# Shaping an antibody interface against a cupin domain

The target is a cupin type-2 domain-containing protein from Paenibacillaceae, possibly just one domain of it. The site combines several strands with their neighbouring loops, and the binder is an antibody Fv.

Target sequence: MEKRSLDEIREFAEDRFRKSVLFEGDGFASFVLHFMPGQALPAHRHPGAELEALVWEGSGVFTVDGKETEAFAGDAVRCGGEELFSFRNTGDGPCRLYVVLVKRSAPNGDHPG

Starting design: VH: QVQLQESGPGLVKPSETLSLTCTVSGSSLSLLGVHWVRQPPGKGLEGLGVIYGSDYTLYNSALMSRVTISKDNSKSQVSLKMSSLTAADTAVYYCAREEFIPPLLVWGQGTTVTVSS VL: DIQMTQSPSSLSASLGDRVTISCSASQGIYDNLNWYQQKPDGTVKLLIYYADFLESGVPSRFSGSGSGTDYTLTISSLQPEDIATYYCQQSFDNPVTFGGGTKLEIK

Computed backbone of the complex, before any changes:
């Protein structure tokens, strides 16, 4: 068993969002993303994986394939690896996301092209 | 820290198949993409393709008929095969692994491949 | 594949000069634009990622800007160790693609 406390993992920066790795294992990884007001995670995909994110502290806007969803502490979102995912801290205070990426086993015929 | 090391033959003949191996240490291959990139002498960088932990692969469209990328998670290795070699395939070949968010590339040292009779 | 067009292909400048290098993508890449420095010995070093994020350990004279399809690398005051070839690279869509490079020389 491994334990990490989010209270011990606060890593904000003035110029950009910051990532702190919690756990990395076979087929998964978990992180805390730290956003000061106005900071954003640019749009991107996670090929071959699925993403879950929980707003641990603060608030912001998730954008998935162009659709914006406002989220607050306690809200969770799930995003498939082929979806274009981004997040912005639209609030006035710090925001932290707890994020897990999980490997997706692709079924036969489920591939790009 | 994550480190990558390319290995394979330095000299191969035209029409043969190039086989290169990238050994990744300090991280699992279970999620992140591993890319192959090359640089011909005096020319720019050219991405060849990527393989992800799910075995999803995608290749440079100009080269996709000749390139195969595969992996062996138990050995922490990613392989590049390129068939029908010509002198134009002479280059330094790099492997590079993505980091988790942001998806940055961590580069290997590169291995020089010369295609010549 | 996303085409990356980089200009100029070569550039000669004096120490202390402000240097700019341009990079254009064939479609929007949502700031998924990296800048690399390749020293004459062949080593490749990340300078800027996500268009304007400075990589740890990179001197503050380097900066990135741009959005959409058009991006710029700036060196505010050219130093002797900045002799290198600079490449932009998009990481938005696979395969990753690079600009043609800008060879930077000191007068």
């Amino acid at each position: 068993m491994e334990k990490r406390s989010l209270d011990e993992i606060r890593e904000f920066a003035e110029d950009r969002f910051r990532k702190s790795v919690l756990f990395e294992g076979d087929g998964f990884a978990s992180f805390v993303l730290h956003f000061m007001p106005g900071q954003a995670l640019p749009a991107h995909r996670h090929p071959g994986a699925e993403l879950e994110a929980l707003v641990w502290e603060g608030s912001g806007v998730f954008t998935v394939d162009g659709k914006e969803t406002e989220a607050f502490a306690g809200d969770a979102v799930r995003c498939g690896g082929e979806e274009l995912f981004s997040f912005r801290n639209t609030g006035d205070g710090p925001c932290r996301l707890y994020v897990v990426l999980v490997k997706r086993s692709a079924p036969n015929g489920d591939h790009p092209g | 820290q994550v480190q990558l090391q390319e290995s394979g033959p330095g000299l191969v003949k035209p029409s043969e198949t190039l086989s290169l191996t990238c050994t990744v240490s300090g991280s699992s291959l279970s999620l992140l993409g591993v890319h192959w990139v090359r640089q011909p002498p005096g020319k720019g960088l050219e991405g060849l393709g990527v393989i992800y932990g799910s075995d999803y692969t995608l290749y440079n469209s100009a080269l996709m008929s000749r390139v195969t990328i595969s992996k062996d998670n138990s050995k922490s290795q990613v392989s590049l095969k390129m068939s029908s070699l010509t002198a134009a395939d002479t280059a330094v070949y790099y492997c590079a692994r993505e980091e988790f968010i942001p998806p940055l590339l961590v580069w290997g040292q590169g291995t020089t491949v010369t295609v010549s009779s | 594949d996303i085409q990356m067009t980089q200009s100029p292909s070569s550039l000669s400048a004096s120490l202390g000069d402000r240097v700019t290098i341009s990079c254009s993508a064939s479609q929007g890449i949502y700031d998924n634009l990296n800048w690399y420095q390749q020293k004459p010995d062949g080593t490749v070093k990340l300078l800027i990622y996500y268009a304007d994020f400075l990589e740890s350990g990179v001197p503050s004279r380097f900066s990135g800007s741009g959005s959409g399809t058009d991006y710029t690398l700036t060196i505010s005051s050219l130093q002797p160790e900045d002799i290198a070839t600079y490449y932009c690279q998009q990481s938005f869509d696979n395969p990753v693609t690079f600009g043609g490079g800008t060879k930077l020389e000191i007068k």

All structures and effects below are a model's predictions, plausible but untested by experiment. Numbering runs sequentially along each chain, without an antibody numbering scheme. Binder residues are labelled heavy or light; all others belong to the target. Each design is compared with the parent, the best design so far.

## The edges of the site

The first change, light p.Tyr30Leu, replaces a CDR-L1 ring that rests against the target's Ala43 and Leu84. It is predicted to be neutral, and the parent stays. Leucine only grazes Leu84, suggesting that the ring's packing contributes little here.

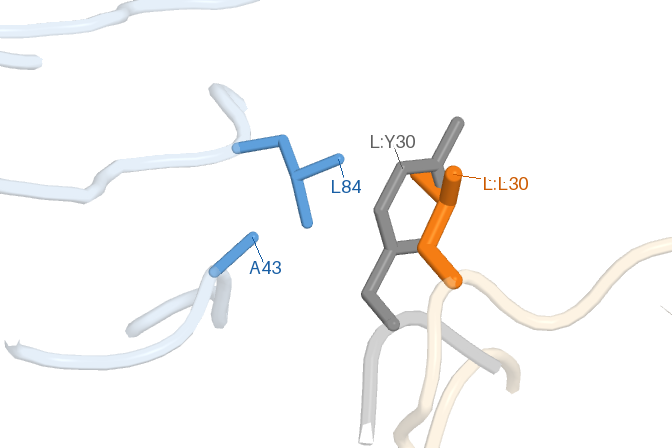
Light p.Tyr30Leu beside Ala43 and Leu84, with the old side chain gray, the new one orange and target residues blue. Here and below, any dashes link polar atoms that lie close in one sampled model; the text counts only contacts that most of the models share.

The next design combines heavy p.Ser28Arg, p.Tyr52Phe and p.Gly53Ile with light p.Tyr49His. Heavy Ser28 brushes Glu24, Gly25 and Asp26, heavy Tyr52 lies against Pro47, heavy Gly53 skims Lys103, and light Tyr49 hydrogen-bonds to Arg16. Predicted affinity is far lower. The new residues keep similar contacts, but heavy Ser27 loses its bond to Glu24, and heavy Ser30 lets go of Asp26 and Gly27. Added bulk may displace CDR-H1, though no single change can be blamed.

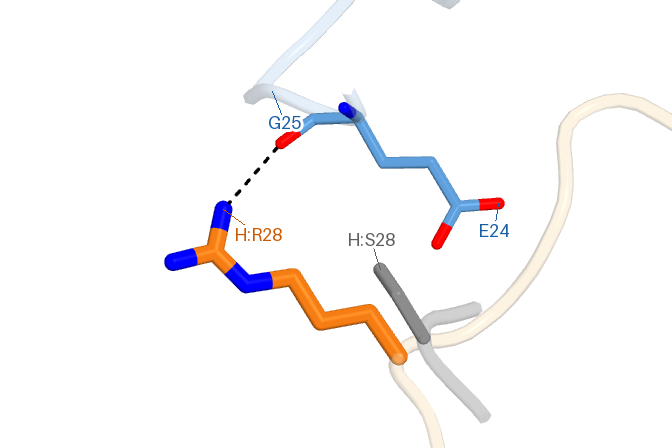
Heavy p.Ser28Arg near Glu24 and Gly25, with the old binder laid onto the new pose.

Heavy p.Glu99Asp shortens a CDR-H3 acid that has no steady target partner. Predicted affinity is about the same, so the change is set aside. Aspartate forms a salt bridge with Lys19, while light Tyr50 loses Phe17; the gain and loss may offset each other.

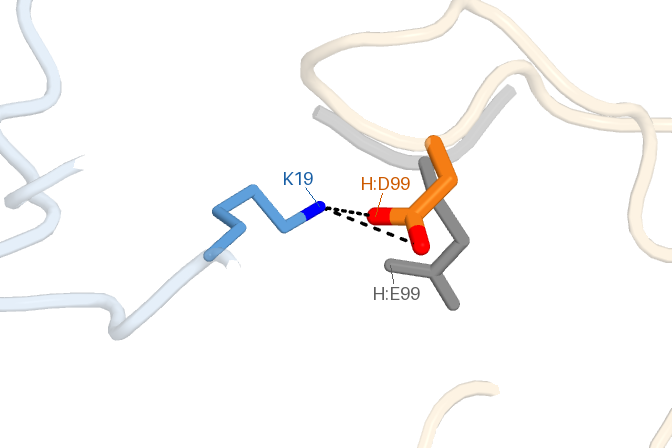
Heavy p.Glu99Asp with the target's Lys19.

Light p.Leu54Trp enlarges a CDR-L2 residue whose backbone hydrogen-bonds to Arg16. This is expected to make no real difference. Tryptophan keeps the bond and adds no packing, as suits a contact made through the main chain.

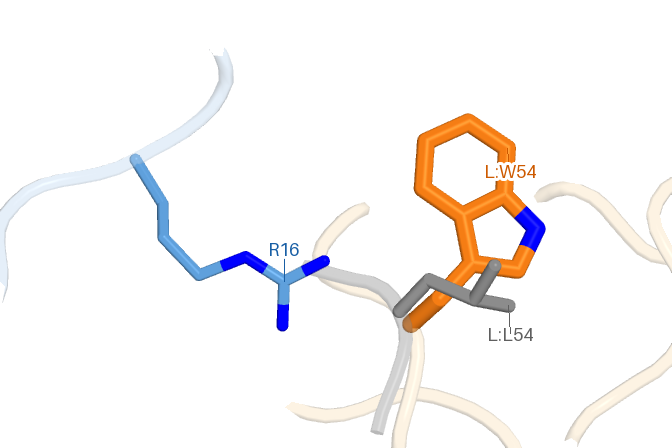
Light p.Leu54Trp with the target's Arg16.

Heavy p.Tyr52Phe, now alone, removes the hydroxyl from the CDR-H2 ring against Pro47. The prediction is neutral. Phenylalanine still covers the proline, so the ring appears to supply this contact without help from the hydroxyl.

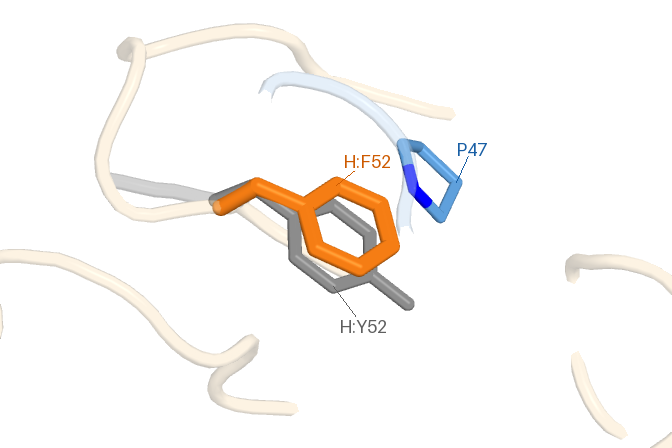
Heavy p.Tyr52Phe with the target's Pro47.

Heavy p.Tyr52Val comes with light p.Tyr30Trp, p.Tyr49Asp and p.Phe92Arg. In the parent, heavy Tyr52 covers Pro47, light Tyr30 meets Ala43 and Leu84, light Tyr49 bonds to Arg16, and light Phe92 also meets Leu84. The set is expected to hurt greatly. Valine scarcely reaches Pro47, the tryptophan and arginine find no steady partners, and other CDR-H2 contacts with Pro47 and Gly48 disappear. New salt bridges, including light Asp49 to Arg16, apparently cannot repay the lost packing.

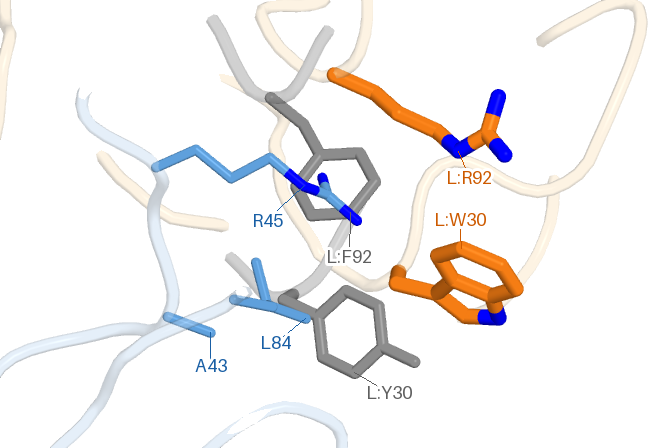
Light p.Tyr30Trp and p.Phe92Arg near Ala43, Arg45 and Leu84.

## The strand surfaces and the Leu84 corner

Heavy p.Phe100Met alters a CDR-H3 residue that packs against Glu24, Ala29 and Phe31 and bonds through its backbone to Lys19. Predicted affinity holds level, and the parent is retained. Methionine keeps the bond, Ala29 and Phe31, and trades Glu24 for the target's Leu101. A flexible nonpolar chain seems able to stand in for the ring.

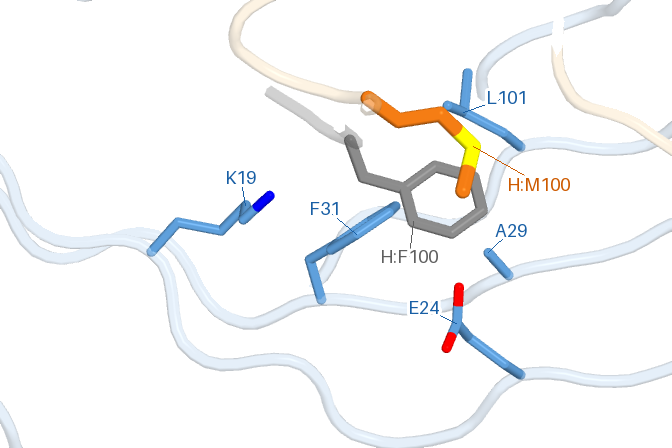
Heavy p.Phe100Met among the target's Lys19, Glu24, Ala29, Phe31 and Leu101.

Light p.Tyr50Phe takes the hydroxyl off a CDR-L2 ring that contacts Phe17, Leu41 and Pro42. The change is predicted to be beneficial, and this design becomes the parent. Phenylalanine packs against Leu41, Pro42 and His44, while light Phe53 gains Pro42, light Phe92 gains Arg45, and the heavy chain releases Glu24. Burying a hydroxyl without a partner costs energy, so a plain ring may settle more easily on this largely nonpolar patch.

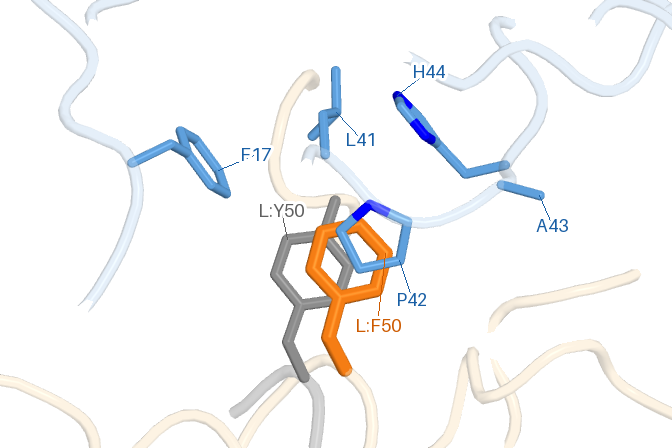
Light p.Tyr50Phe beside Phe17, Leu41, Pro42, Ala43 and His44.

Heavy p.Leu31Asn puts an amide in CDR-H1, where leucine lies against Gly27, Phe28, Ala29 and Lys103. Predicted affinity is lower. Asparagine makes no lasting contact, heavy Ser30 loses its bond to Gly27, and CDR-H2 loses contacts too. The leucine probably anchors its loop on a surface poorly suited to a short polar group.

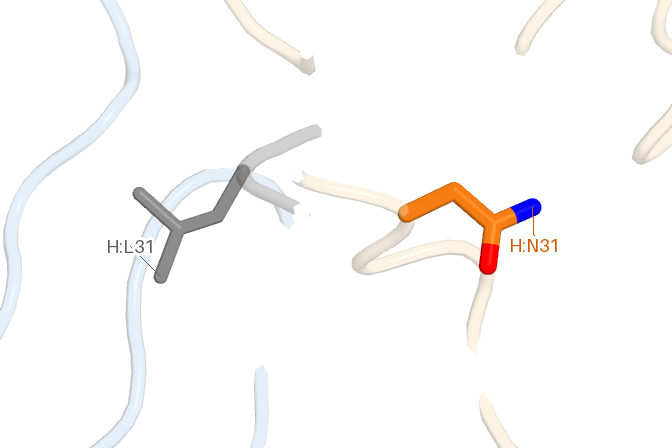
Heavy p.Leu31Asn, with the old binder laid onto the new pose and no target residue close enough to draw.

Light p.Tyr30Leu returns on the current parent, where the tyrosine packs only against Leu84. This time it is expected to help, and it is carried forward. Leucine now sits against Leu84 too, a natural pairing of aliphatic chains. The contacts alone do not explain the gain, but the two tests suggest that its value depends on the change at light position 50.

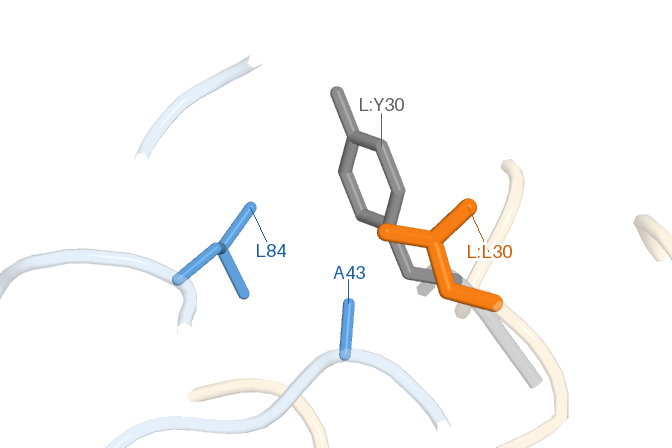
Light p.Tyr30Leu near Ala43 and Leu84.

Light p.Phe92Tyr adds a hydroxyl to a CDR-L3 residue that packs against Arg45 and Leu84 and makes a backbone bond to Arg45. The result is predicted to be neutral, leaving the parent in place. Tyrosine gives up the Arg45 packing but keeps the bond and Leu84, so either ring seems adequate.

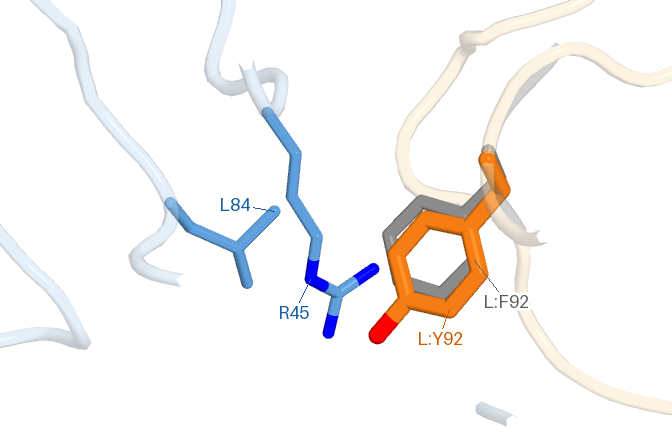
Light p.Phe92Tyr with Arg45 and Leu84.

## Around the tip of CDR-H3

Heavy p.Ser54Leu and p.Phe100Trp are paired with light p.Asn32Lys and p.Leu54Asn. Heavy Ser54 bonds to the Gly48 backbone, and heavy Phe100 now sits among His46, Pro47, Ala49 and Leu101. Light Asn32 bonds to the Ala43 backbone and touches His44, while light Leu54 grazes Arg16. Together the changes are predicted to be strongly deleterious. The model cannot place this antibody with confidence, so its contacts cannot be read. Crowding and lost hydrogen bonds are possible causes.

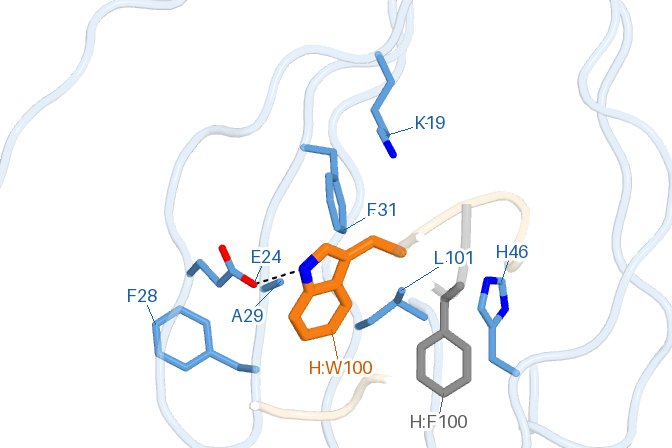
Heavy p.Phe100Trp near the target's Lys19, Glu24, Phe28, Ala29, Phe31, His46 and Leu101.

Heavy p.Glu99Asp is tried again, with the glutamate still lacking a steady partner. Predicted affinity barely moves, and the change is not kept. The Lys19 salt bridge forms, and heavy Ile101 gains Phe31, His44 and His46. Why these contacts bring no clear benefit is uncertain, although pairing charges does require stripping water from both.

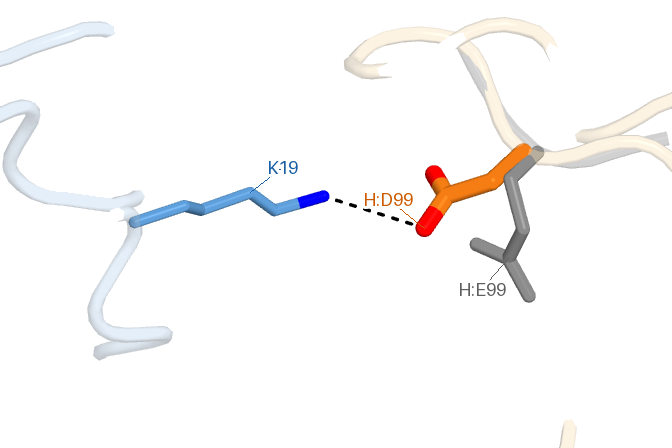
Heavy p.Glu99Asp beside the target's Lys19.

Heavy p.Ile101Lys replaces a residue nestled among Phe17, Lys19, Leu33 and Leu41, with a backbone bond to Lys19. This is expected to hurt badly. Lysine holds no steady contact, heavy Phe100 loses Ala49, and heavy Pro103 loses His44. A positive charge is probably unwelcome in a hydrophobic pocket bordered by the target's own lysine.

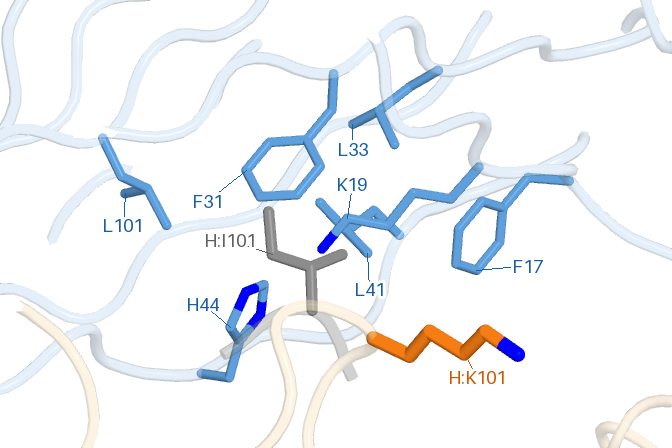
Heavy p.Ile101Lys among the target's Phe17, Lys19, Phe31, Leu33, Leu41, His44 and Leu101.

The heavy chain next takes p.Ser30Phe, p.Tyr56Val, p.Leu58Tyr and p.Ile101Arg. Heavy Ser30 bonds to the Gly25 and Gly27 backbones, heavy Tyr56 touches Pro47, His111 and Pro112, heavy Leu58 has no steady partner, and heavy Ile101 fills its pocket. Predicted affinity is lower. The phenylalanine and valine make no stable contacts, the tyrosine bonds to Glu82, and the arginine turns to His44 and the Arg45 backbone. The new polar contacts may only partly offset the vacated pocket and lost loop contacts.

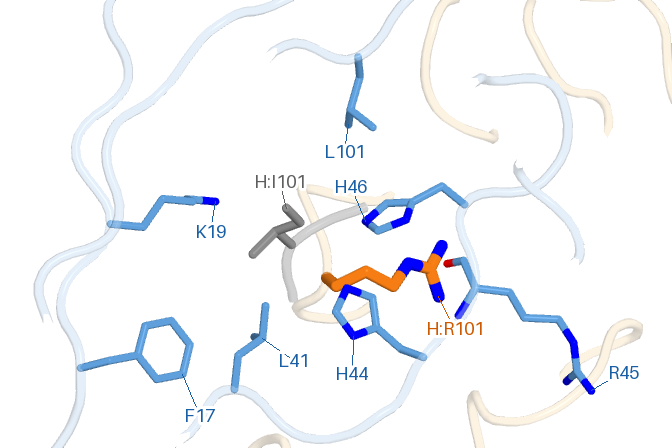
Heavy p.Ile101Arg near the target's Phe17, Lys19, Leu41, His44, Arg45, His46 and Leu101.

## The light-chain loops and their heavy-chain neighbours

Light p.Phe50Gly removes the side chain that lies over Leu41, Pro42 and His44. It is predicted to be severely deleterious. Glycine barely reaches Pro42, and CDR-H3 shifts: heavy Phe100 leaves His46 and Ala49 for Glu24, and heavy Ile101 stops packing against Lys19. The ring likely both covers its own patch and supports the neighbouring loop's position.

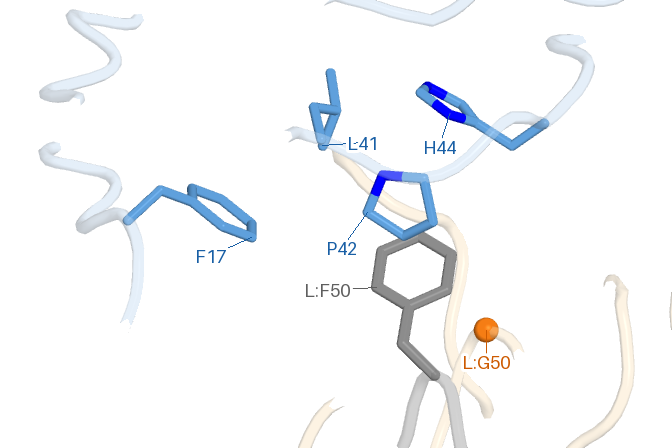
Light p.Phe50Gly beside Phe17, Leu41, Pro42 and His44.

Heavy p.Thr57Leu and p.Glu99Asp join light p.Phe92Tyr and p.Asp93Ala. Neither old heavy residue has a steady contact; light Phe92 engages Arg45 and Leu84, and light Asp93 just brushes Arg45. Predicted affinity is higher, making this the new parent. Heavy Asp99 bridges to Lys19, heavy Ile101 gains Phe31, His44 and His46, and light Tyr92 keeps Leu84 and the Arg45 bond. Heavy Leu57 and light Ala93 only skim Pro112 and Arg45, respectively. Since the aspartate and tyrosine are each predicted to be neutral alone, the gain may come from the other changes or from the combination.

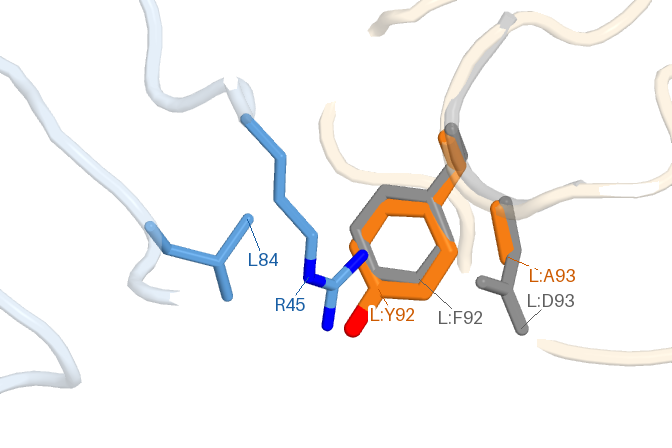
Light p.Phe92Tyr and p.Asp93Ala with Arg45 and Leu84.

Heavy p.Leu31Ile and p.Pro103Leu accompany light p.Phe50Tyr and p.Leu54Phe. Heavy Leu31 contacts Gly27, Phe28, Ala29 and Lys103, and heavy Pro103 touches His44. Light Phe50 covers Phe17, Leu41, Pro42 and His44, while light Leu54 makes a backbone bond to Arg16. This design is expected to hurt substantially. Isoleucine still packs well, but heavy Leu103 loses contact, light Tyr50 keeps only Pro42, and the backbone bonds from light position 54 and heavy Ile101 disappear. Losing the proline may loosen CDR-H3, and the restored hydroxyl may add to the cost, but the effects cannot be separated.

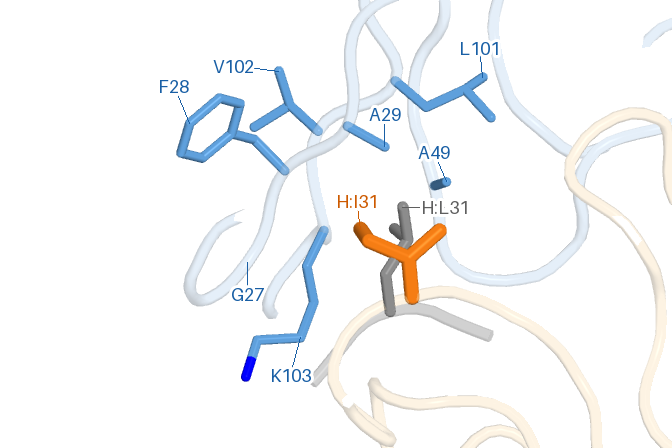
Heavy p.Leu31Ile among the target's Gly27, Phe28, Ala29, Ala49, Leu101, Val102 and Lys103.

## The interface as a whole

The best design carries heavy p.Thr57Leu and p.Glu99Asp with light p.Tyr30Leu, p.Tyr50Phe, p.Phe92Tyr and p.Asp93Ala. Its predicted affinity is far higher than that of the starting design, and its interface is modelled with confidence.

Final design: VH: QVQLQESGPGLVKPSETLSLTCTVSGSSLSLLGVHWVRQPPGKGLEGLGVIYGSDYLLYNSALMSRVTISKDNSKSQVSLKMSSLTAADTAVYYCAREDFIPPLLVWGQGTTVTVSS VL: DIQMTQSPSSLSASLGDRVTISCSASQGILDNLNWYQQKPDGTVKLLIYFADFLESGVPSRFSGSGSGTDYTLTISSLQPEDIATYYCQQSYANPVTFGGGTKLEIK

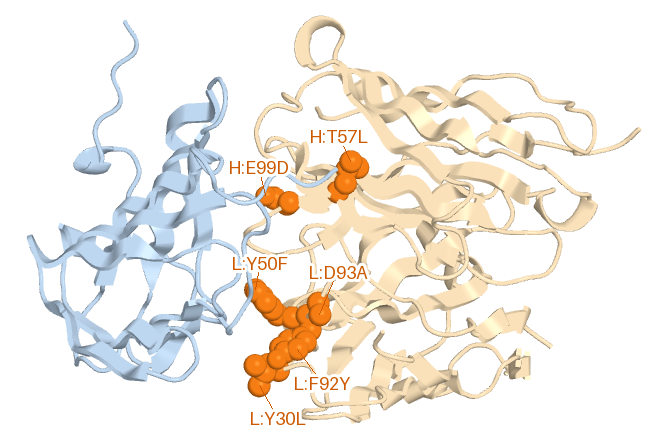
The final complex, with the target pale blue, the binder pale orange and side chains that differ from the start as orange spheres.

The predictions favor a hydrophobic core: heavy Ile101 in the pocket by Lys19 and Leu41, light Phe50 over Leu41, Pro42 and His44, and heavy Leu31 against Phe28. Heavy position 100 suits a large nonpolar residue, with methionine tolerated in the starting design. Around this core, they favor an aromatic ring at heavy 52 against Pro47, and leucine at light 30 with either phenylalanine or tyrosine at light 92 against Leu84. Small polar residues at heavy 30, heavy 54 and light 32 supply hydrogen bonds to the target backbone and appear worth keeping, though they are changed only in groups.

The predictions disfavor a positive charge at heavy 101, a short polar side chain at heavy 31, and either a hydroxyl or a missing ring at light 50. Salt bridges to Lys19 or Arg16 can form, but they are not expected to make up for lost nonpolar packing.